Client: The target is an Amphi-Trp domain-containing protein from Halobacteria, possibly just one domain of it, and I have a 92-residue minibinder.

Target sequence: MTTRIERSFRGISERLVVRYLTNLGGERIAKDTVEGEDWTATFSSETVAIGPSLTLTEVTIVFEEEGESEGKDEGESGETNSDTDDSLESLVDKFAQKAMRAGG

Starting binder: GIYAIKRLAKFFLREYFRVIPENPGDREKILAGAIYIHDSIAAFSKKQGYELLKLHLENDEDSLNMYLYLRDKNGNKRVYKVSYYKSDYYNQ

This is the structural model for those sequences.
């Protein structure tokens, strides 16, 4: 069961990360947190060296599924949601596509 | 001098901005580009009488940024920020 996904990206800023998460329906609720309808993303950054005098920013993001299960379709049988936690993985894939195009 | 170094830095930021969209997801090529920029600026800075102590690259919300940590001929350390703004990127 995938309720938490951690990913790291190099070369992009926290501000750019927030921009991408906002474009995916999130809202920044704290210095380090963006919250969407059914997900939360918590991020931090550090400077990493890729050579003796060359550095990039690395942003690490923890995506977590909110415990929200609306009554619209609570796939009790599981067939309504054929893939468990597919929405979180889909979100992370969409974010990663943007981050990869920005160099991260 | 320092202005020539900064001009070269801005040229690289503009060219790097083109390379990233053309090679999305190719981390090796993107990192190789950063290394090439670093090595080129280090060599040019030395010709200008400076030592490049550190180079930091950042893709930010509004700009691509390069931070140049330089030591001049007198041994003084200075940090220069050179930016290439993404004005066309925000055209939505």
């Amino acid at each position: 069961m995938t309720t938490r996904i951690e990913r790291s990206f190099r070369g992009i800023s926290e501000r750019l990360v927030v921009r991408y998460l906002t474009n995916l329906g999130g809202e920044r609720i704290a210095k380090d947190t963006v919250e969407g309808e059914d997900w939360t993303a918590t991020f931090s950054s550090e400077t990493v060296a890729i050579g003796p005098s060359l550095t990039l920013t690395e942003v690490t993001i923890v995506f977590e599924e909110e415990g929200e299960s609306e009554g619209k379709d609570e796939g009790e049988s599981g067939e309504t949601n054929s893939d468990t936690d597919d929405s979180l993985e889909s979100l992370v894939d969409k974010f990663a596509q943007k981050a990869m195009r920005a160099g991260g | 001098g320092i202005y020539a170094i900064k001009r070269l830095a801005k040229f690289f930021l503009r060219e790097y901005f083109r390379v990233i969209p053309e090679n999305p997801g190719d981390r090796e090529k993107i990192l190789a580009g950063a290394i090439y920029i670093h090595d080129s600026i280090a060599a040019f800075s030395k010709k200008q009488g400076y030592e490049l102590l550190k180079l930091h690259l950042e893709n930010d919300e509004d700009s691509l940024n390069m931070y140049l940590y330089l030591r001049d001929k007198n041994g003084n350390k200075r940090v220069y920020k050179v930016s290439y703004y993404k004005s066309d990127y925000y055209n939505q």

What is the site like?

Consultant: The target offers an exposed strand edge from Ser53 to Thr57, a loop from Gly11 to Ser13, a helix bearing Arg15 and Arg19, and its tail from Arg101 to Gly104. The binder's first strand pairs with that edge and loop. Every structure and binding effect here is computed, not measured. We compare each design with the template, meaning the best design so far.

Client: Is the N59M design predicted to bind worse than the starting template?

Consultant: Yes, worse. Binder Asn59, on the first strand, nestles against target Ile12 and Leu16 and hydrogen-bonds to the backbone of Ala102. Methionine keeps the main-chain pairing with target Gly11 and Ser13 but loses those other contacts, suggesting that a compact polar side chain fits better.

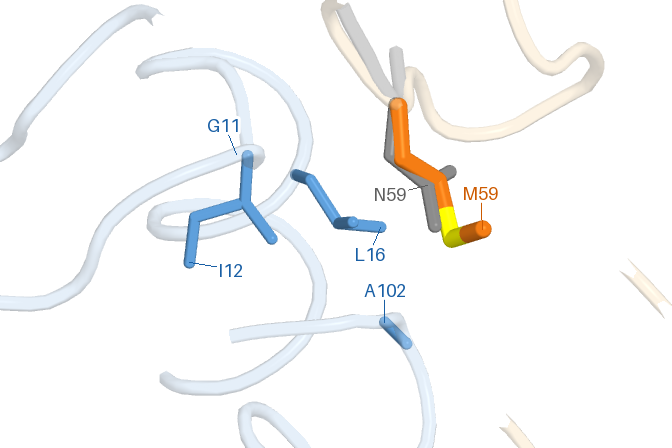
N59M is shown near target Gly11, Ile12, Leu16 and Ala102, with the old side chain gray, the new one orange and target residues blue. Only one of the repeated predictions is pictured each time, with dashes for its possible hydrogen bonds; only those that persist from model to model count as bonds in the text.

Client: How would you characterise the predicted outcome of E58S?

Consultant: Severely impaired binding. Binder Glu58, on the same strand, rests against target Ser13. With serine, no reliable bound arrangement emerges. The lost reach or negative charge could matter, though that modest contact hardly explains so large a drop.

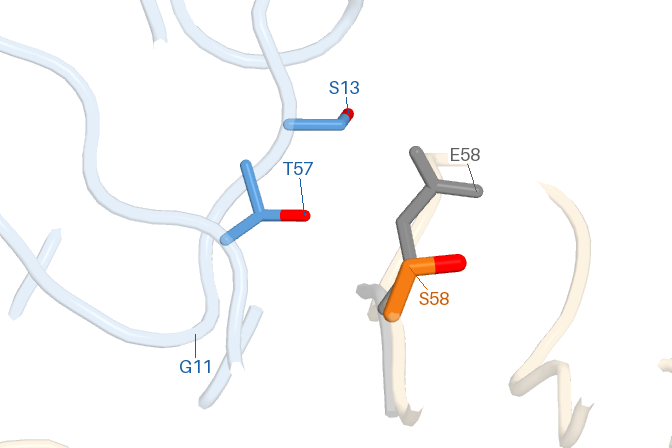
E58S is shown with target Gly11, Ser13 and Thr57.

Client: Would E58T be a step backward?

Consultant: Yes, predicted binding worsens greatly. Threonine generally suits strands, yet replacing the glutamate beside target Ser13 again leaves the complex uncertain. A taste for strands is apparently not enough.

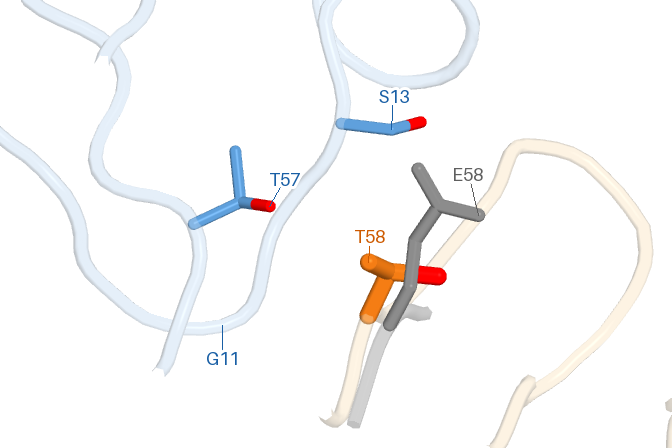
E58T appears alongside target Gly11, Ser13 and Thr57.

Client: Do F11R, P21K and K86Y together make the binder less effective?

Consultant: No, more effective in the prediction, and this becomes the template. In the binder's first helix, Pro21 only grazes target Arg101, whereas lysine hydrogen-bonds to its backbone. Position 11, in the same helix, has no lasting target contact either way, and position 86, in the third, loses a faint touch on target Leu16. Binder Glu58 also gains a hydrogen bond to target Thr57. No single mutation can take the credit.

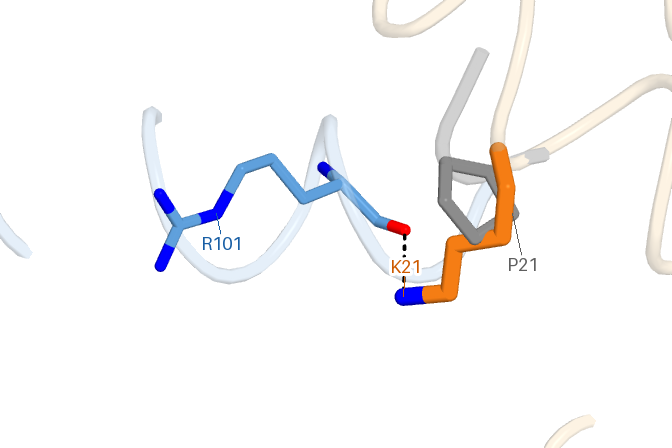
P21K is shown beside target Arg101.

Client: Do I30Q, H38T and H56S hurt binding?

Consultant: Yes, they hurt predicted binding badly. Binder His56, on the first strand, lies across target Thr55, Leu56 and Thr57, hydrogen-bonding to both threonines; serine retains only a bond to Thr55. In the second helix, Thr38 lacks the histidine's hydrogen bond to target Ser53, while position 30 still just brushes target Gly103. Binder Leu57 also loses its main-chain pairing. The shorter side chains plausibly loosen the strand edge, but the blame cannot be divided.

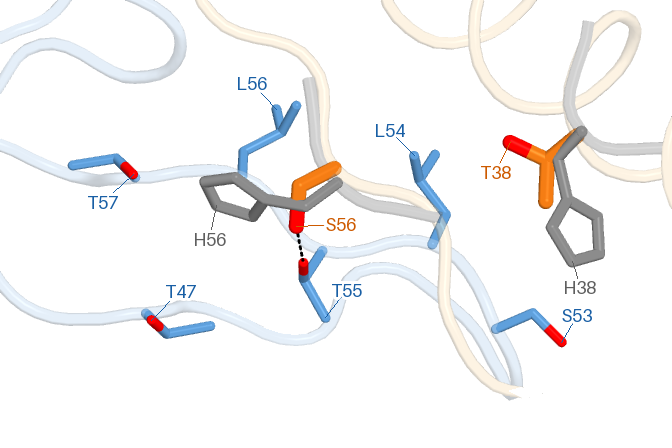
H56S and H38T are shown with target Ser53, Leu54, Thr55, Leu56 and Thr57.

Client: How would binding shift with N59M and E61Q?

Consultant: It would probably not shift, by the prediction, so the template stays. Binder Met59 loses the hydrogen bond to target Ala102, but this time contacts both that residue and Ile12. In the following loop, Gln61 trades glutamate's salt bridge with target Arg19 for a main-chain hydrogen bond. Methionine's cost evidently depends on context, whether the accompanying mutation or the newer template.

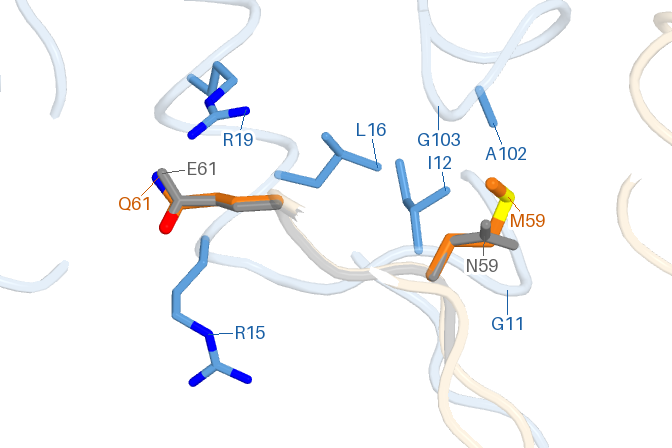
N59M and E61Q are shown near target Ile12, Arg15, Arg19 and Ala102.

Client: Is the design with A34K and L55Y expected to bind worse than the template?

Consultant: Yes, far worse. Binder Leu55 pairs its backbone with target Ser53 and Thr55 and leans on Leu54, which Ala34 in the binder's second helix also skims. The mutant has no dependable docking. Larger, more polar side chains may crowd that leucine, though either mutation could be responsible.

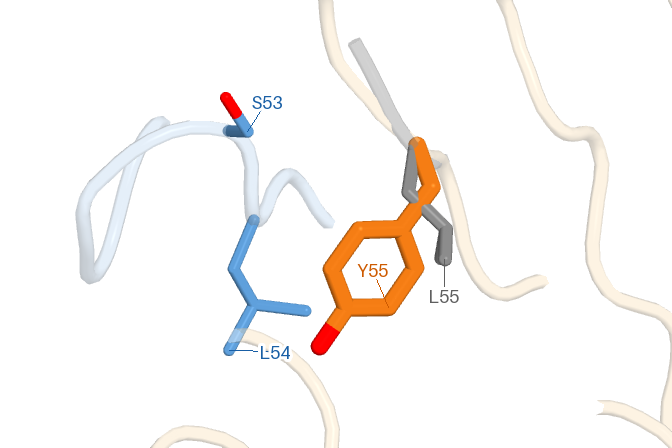
L55Y is shown with target Ser53 and Leu54.

Client: What is the predicted outcome of G25L with H56A?

Consultant: Heavily impaired binding, with no trustworthy complex. Alanine removes the binder's His56 ring, which covers target Thr55 through Thr57. Leucine replaces a flexible binder loop glycine just within reach of target Met100. Both designs that shorten His56 fare badly, hinting at its importance, but neither isolates it.

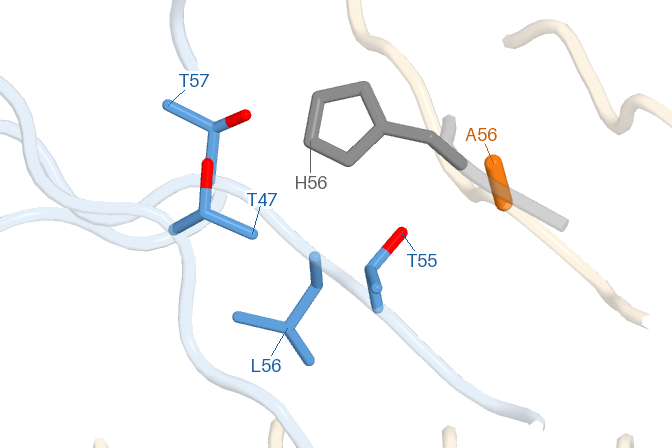
H56A appears with target Thr47, Thr55, Leu56 and Thr57.

Client: Would R27Q set the binder back?

Consultant: No, the prediction is more like standing still, and the template keeps arginine. At this position in the binder's second helix, both side chains hydrogen-bond to the backbone of target Gly104. The positive charge seems dispensable.

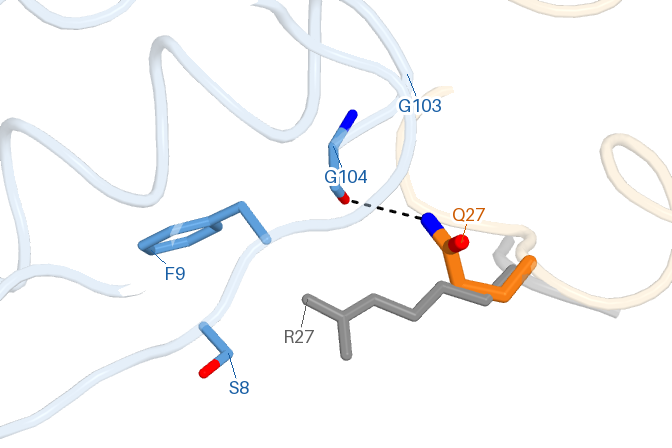
R27Q is shown near target Ser8, Phe9, Gly103 and Gly104.

Client: Do F12L and R78K render the binder less effective?

Consultant: No, it is predicted to be more effective, so both enter the template. Neither position, in the binder's first helix and third strand respectively, holds a steady target contact before or after. Binder His38 and Asn59 settle closer to target Ser53 and Gly11, while binder Glu61 loses contact with target Arg15. An effect through the binder's fold is possible, but the contacts give no clear explanation.

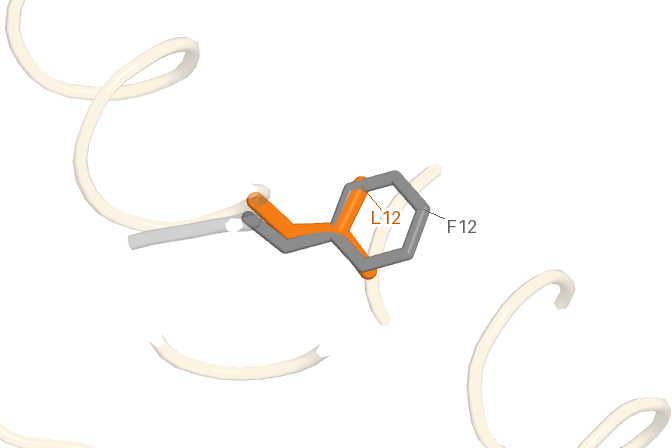
F12L is shown with no target residue close enough to draw.

Client: Does combining L57M and E58M hurt binding?

Consultant: Yes, it hurts predicted binding. Binder Met57 preserves leucine's main-chain pairing with target Thr55 and its contact with Leu56. Binder Met58 still reaches target Ser13 and Thr57 but loses glutamate's hydrogen bond to the latter. Length may help hold the arrangement together while the missing polar tip costs something, although Met57 could contribute too.

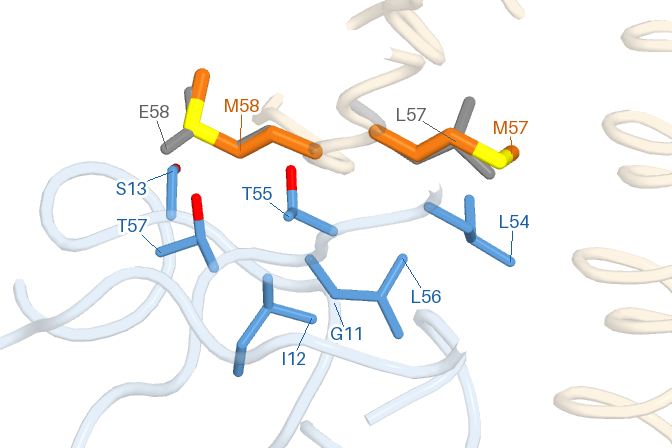
E58M and L57M are shown with target Ser13, Thr55, Leu56 and Thr57.

Client: How would binding change with L53K and D60P?

Consultant: It would likely weaken sharply, as the modelled binder finds no convincing placement. Its loop residue Asp60 hydrogen-bonds to target Ser13 and forms a salt bridge with Arg15. Proline offers neither interaction and constrains the backbone. Binder Leu53 hardly meets target Ser53, but a charge at that strand position might disturb the fold, so either could matter.

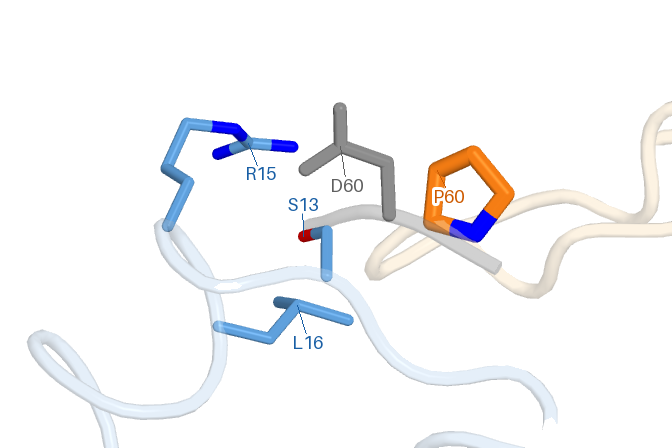
D60P is shown beside target Ser13, Arg15 and Leu16.

Client: Is E58H predicted to bind worse than the template?

Consultant: Yes, much worse, with no well-defined complex. Binder Glu58 spans target Ser13 and Thr57 and hydrogen-bonds to the threonine. Histidine can form hydrogen bonds too, but its rigid, usually neutral ring presumably cannot substitute for a flexible acid.

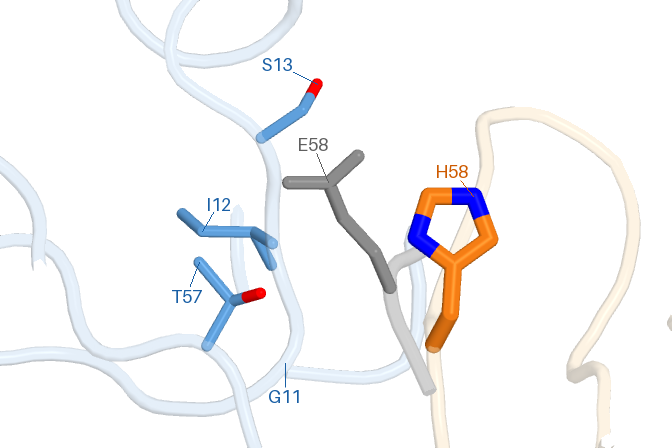
E58H appears with target Gly11, Ile12, Ser13 and Thr57.

Client: How would you describe the predicted effect of E58P?

Consultant: Greatly impaired binding, without a credible bound arrangement. Proline removes the side chain reaching target Ser13 and Thr57. It also lacks a backbone amide hydrogen and may distort the binder's pairing strand.

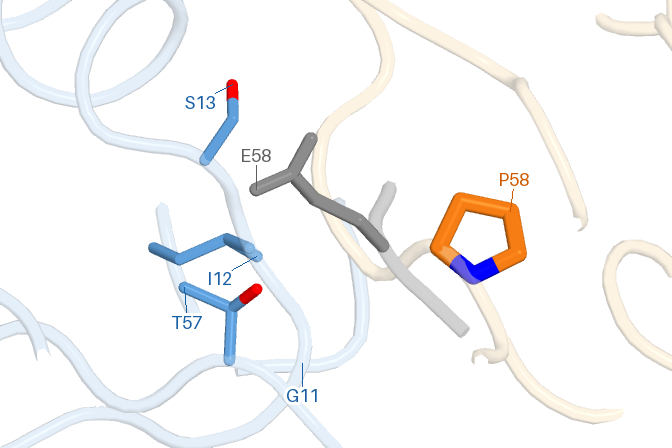
E58P is laid onto the earlier design's pose, near target Gly11, Ile12, Ser13 and Thr57.

Client: Would I20L with E58D be a step backward?

Consultant: Yes, a large one in the prediction, and the docking becomes uncertain. Aspartate keeps the charge at binder position 58 but may be too short to reach target Thr57. Leucine also reshapes binder Ile20, which sits in the first helix against target Ala102 and Gly103, so this is no clean test of length.

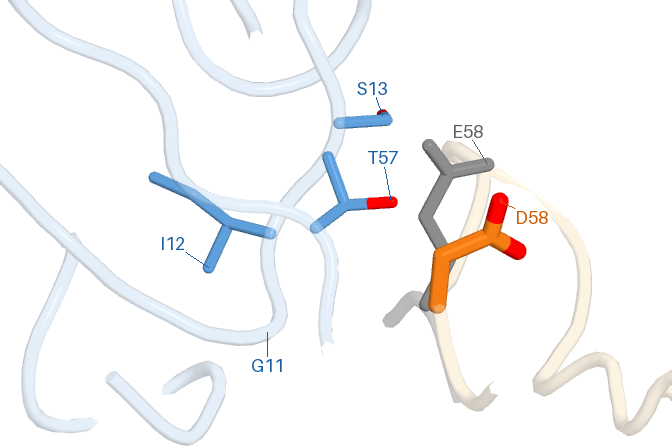
E58D is shown with target Gly11, Ile12, Ser13 and Thr57.

Client: Do I20L and L57V make the binder less effective?

Consultant: Yes, far less effective as modelled, again with no reliable complex. Valine shortens the binder side chain lying against target Leu56, and leucine moves the branch point of the one facing target Ala102 and Gly103. Both mutations preserve hydrophobicity, so shape may matter. I20L features in two large losses, but never alone.

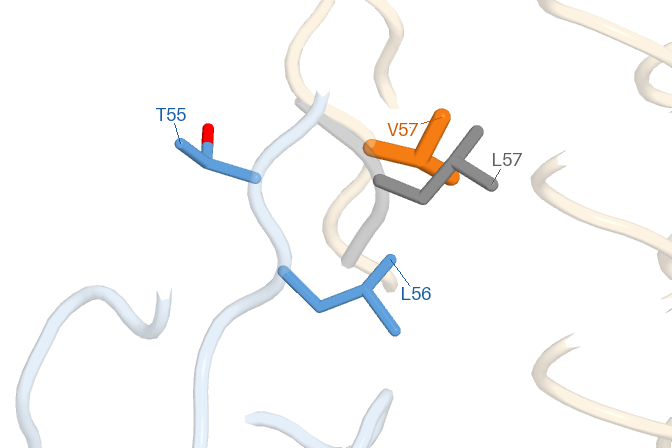
L57V is shown beside target Thr55 and Leu56.

Client: Does N59S hurt binding?

Consultant: No, it helps predicted binding and joins the template. Binder Ser59 keeps asparagine's pairing with target Gly11 and Ser13, its contact with Ile12 and its hydrogen bond to Ala102's backbone. It also fits snugly against Ala102 and adds a main-chain hydrogen bond to Ser13. A small hydroxyl side chain probably allows a close fit while keeping the bond that methionine loses.

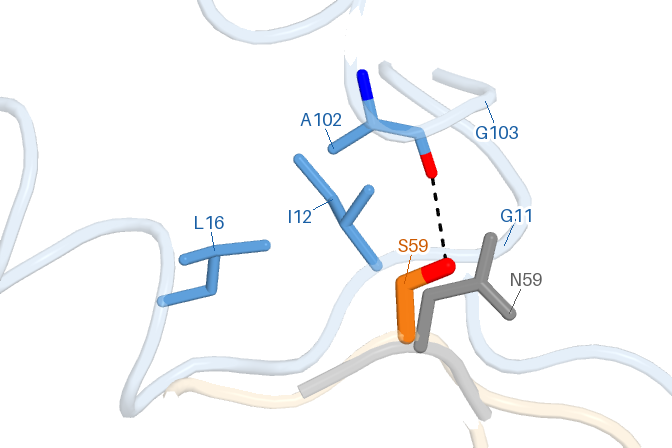
N59S is shown near target Gly11, Ile12, Leu16, Ala102 and Gly103.

Client: How would binding shift with K21M?

Consultant: It is not expected to shift appreciably, so the template keeps lysine. Methionine loses the hydrogen bond to target Arg101's backbone and only grazes that residue, while binder Leu55 gains contact with target Leu54. That bond therefore seems inessential, and a doubtful explanation for the earlier gain involving P21K.

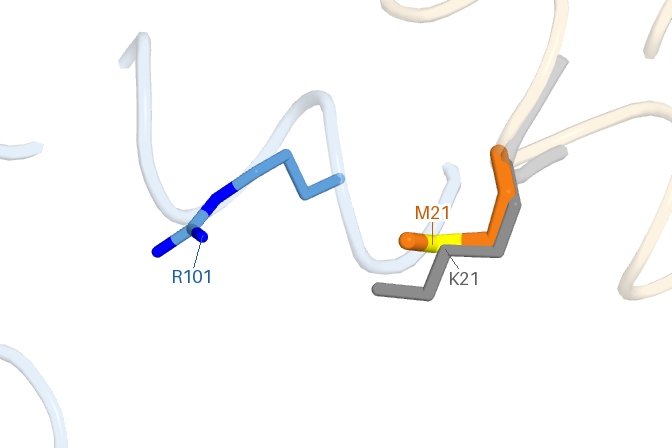
K21M is shown beside target Arg101.

Client: Which design comes out best overall?

Consultant: The one carrying F11R, F12L, P21K, N59S, R78K and K86Y. Its predicted binding is far better than the starting binder's, with a confidently modelled interface.

Final binder: GIYAIKRLAKRLLREYFRVIKENPGDREKILAGAIYIHDSIAAFSKKQGYELLKLHLESDEDSLNMYLYLRDKNGNKKVYKVSYYYSDYYNQ

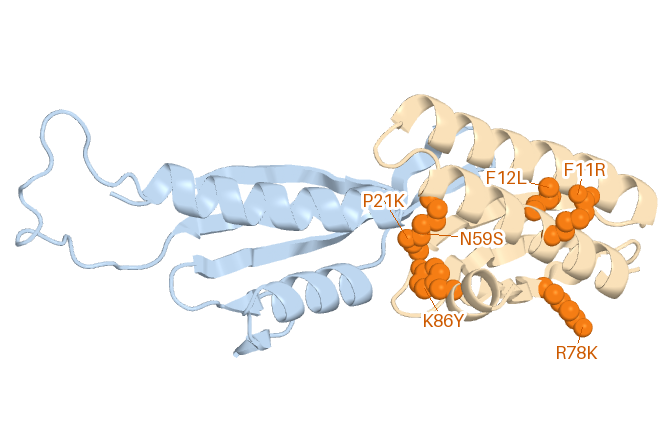
The final complex shows the target in pale blue and the binder in pale orange, with side chains that differ from the start as orange spheres.

Client: What does this target want from a binder?

Consultant: The predictions favor a strand, binder residues 55 to 59, paired with the target's Ser53 to Thr55 edge and its Gly11 to Ser13 loop. The clearest preference is for long, flexible Glu58, which in the final model touches target Ser13, hydrogen-bonds to Thr57 and forms a salt bridge with Arg15. Binder position 59 does best with small, polar serine facing target Ala102.

Combined mutations give less certain support for keeping the binder's His38 and His56 as hydrogen-bonding partners along the edge, Asp60 opposite target Arg15, and Ile20, Leu55 and Leu57 as fitted hydrophobic contacts. Binder Glu61 pairs with target Arg19, though its charge may be optional, and positions 21 and 27 tolerate the neutral replacements tried. The predictions argue against short or rigid replacements at 58 and, more tentatively, against trimming His56, putting proline at 60 or crowding target Leu54.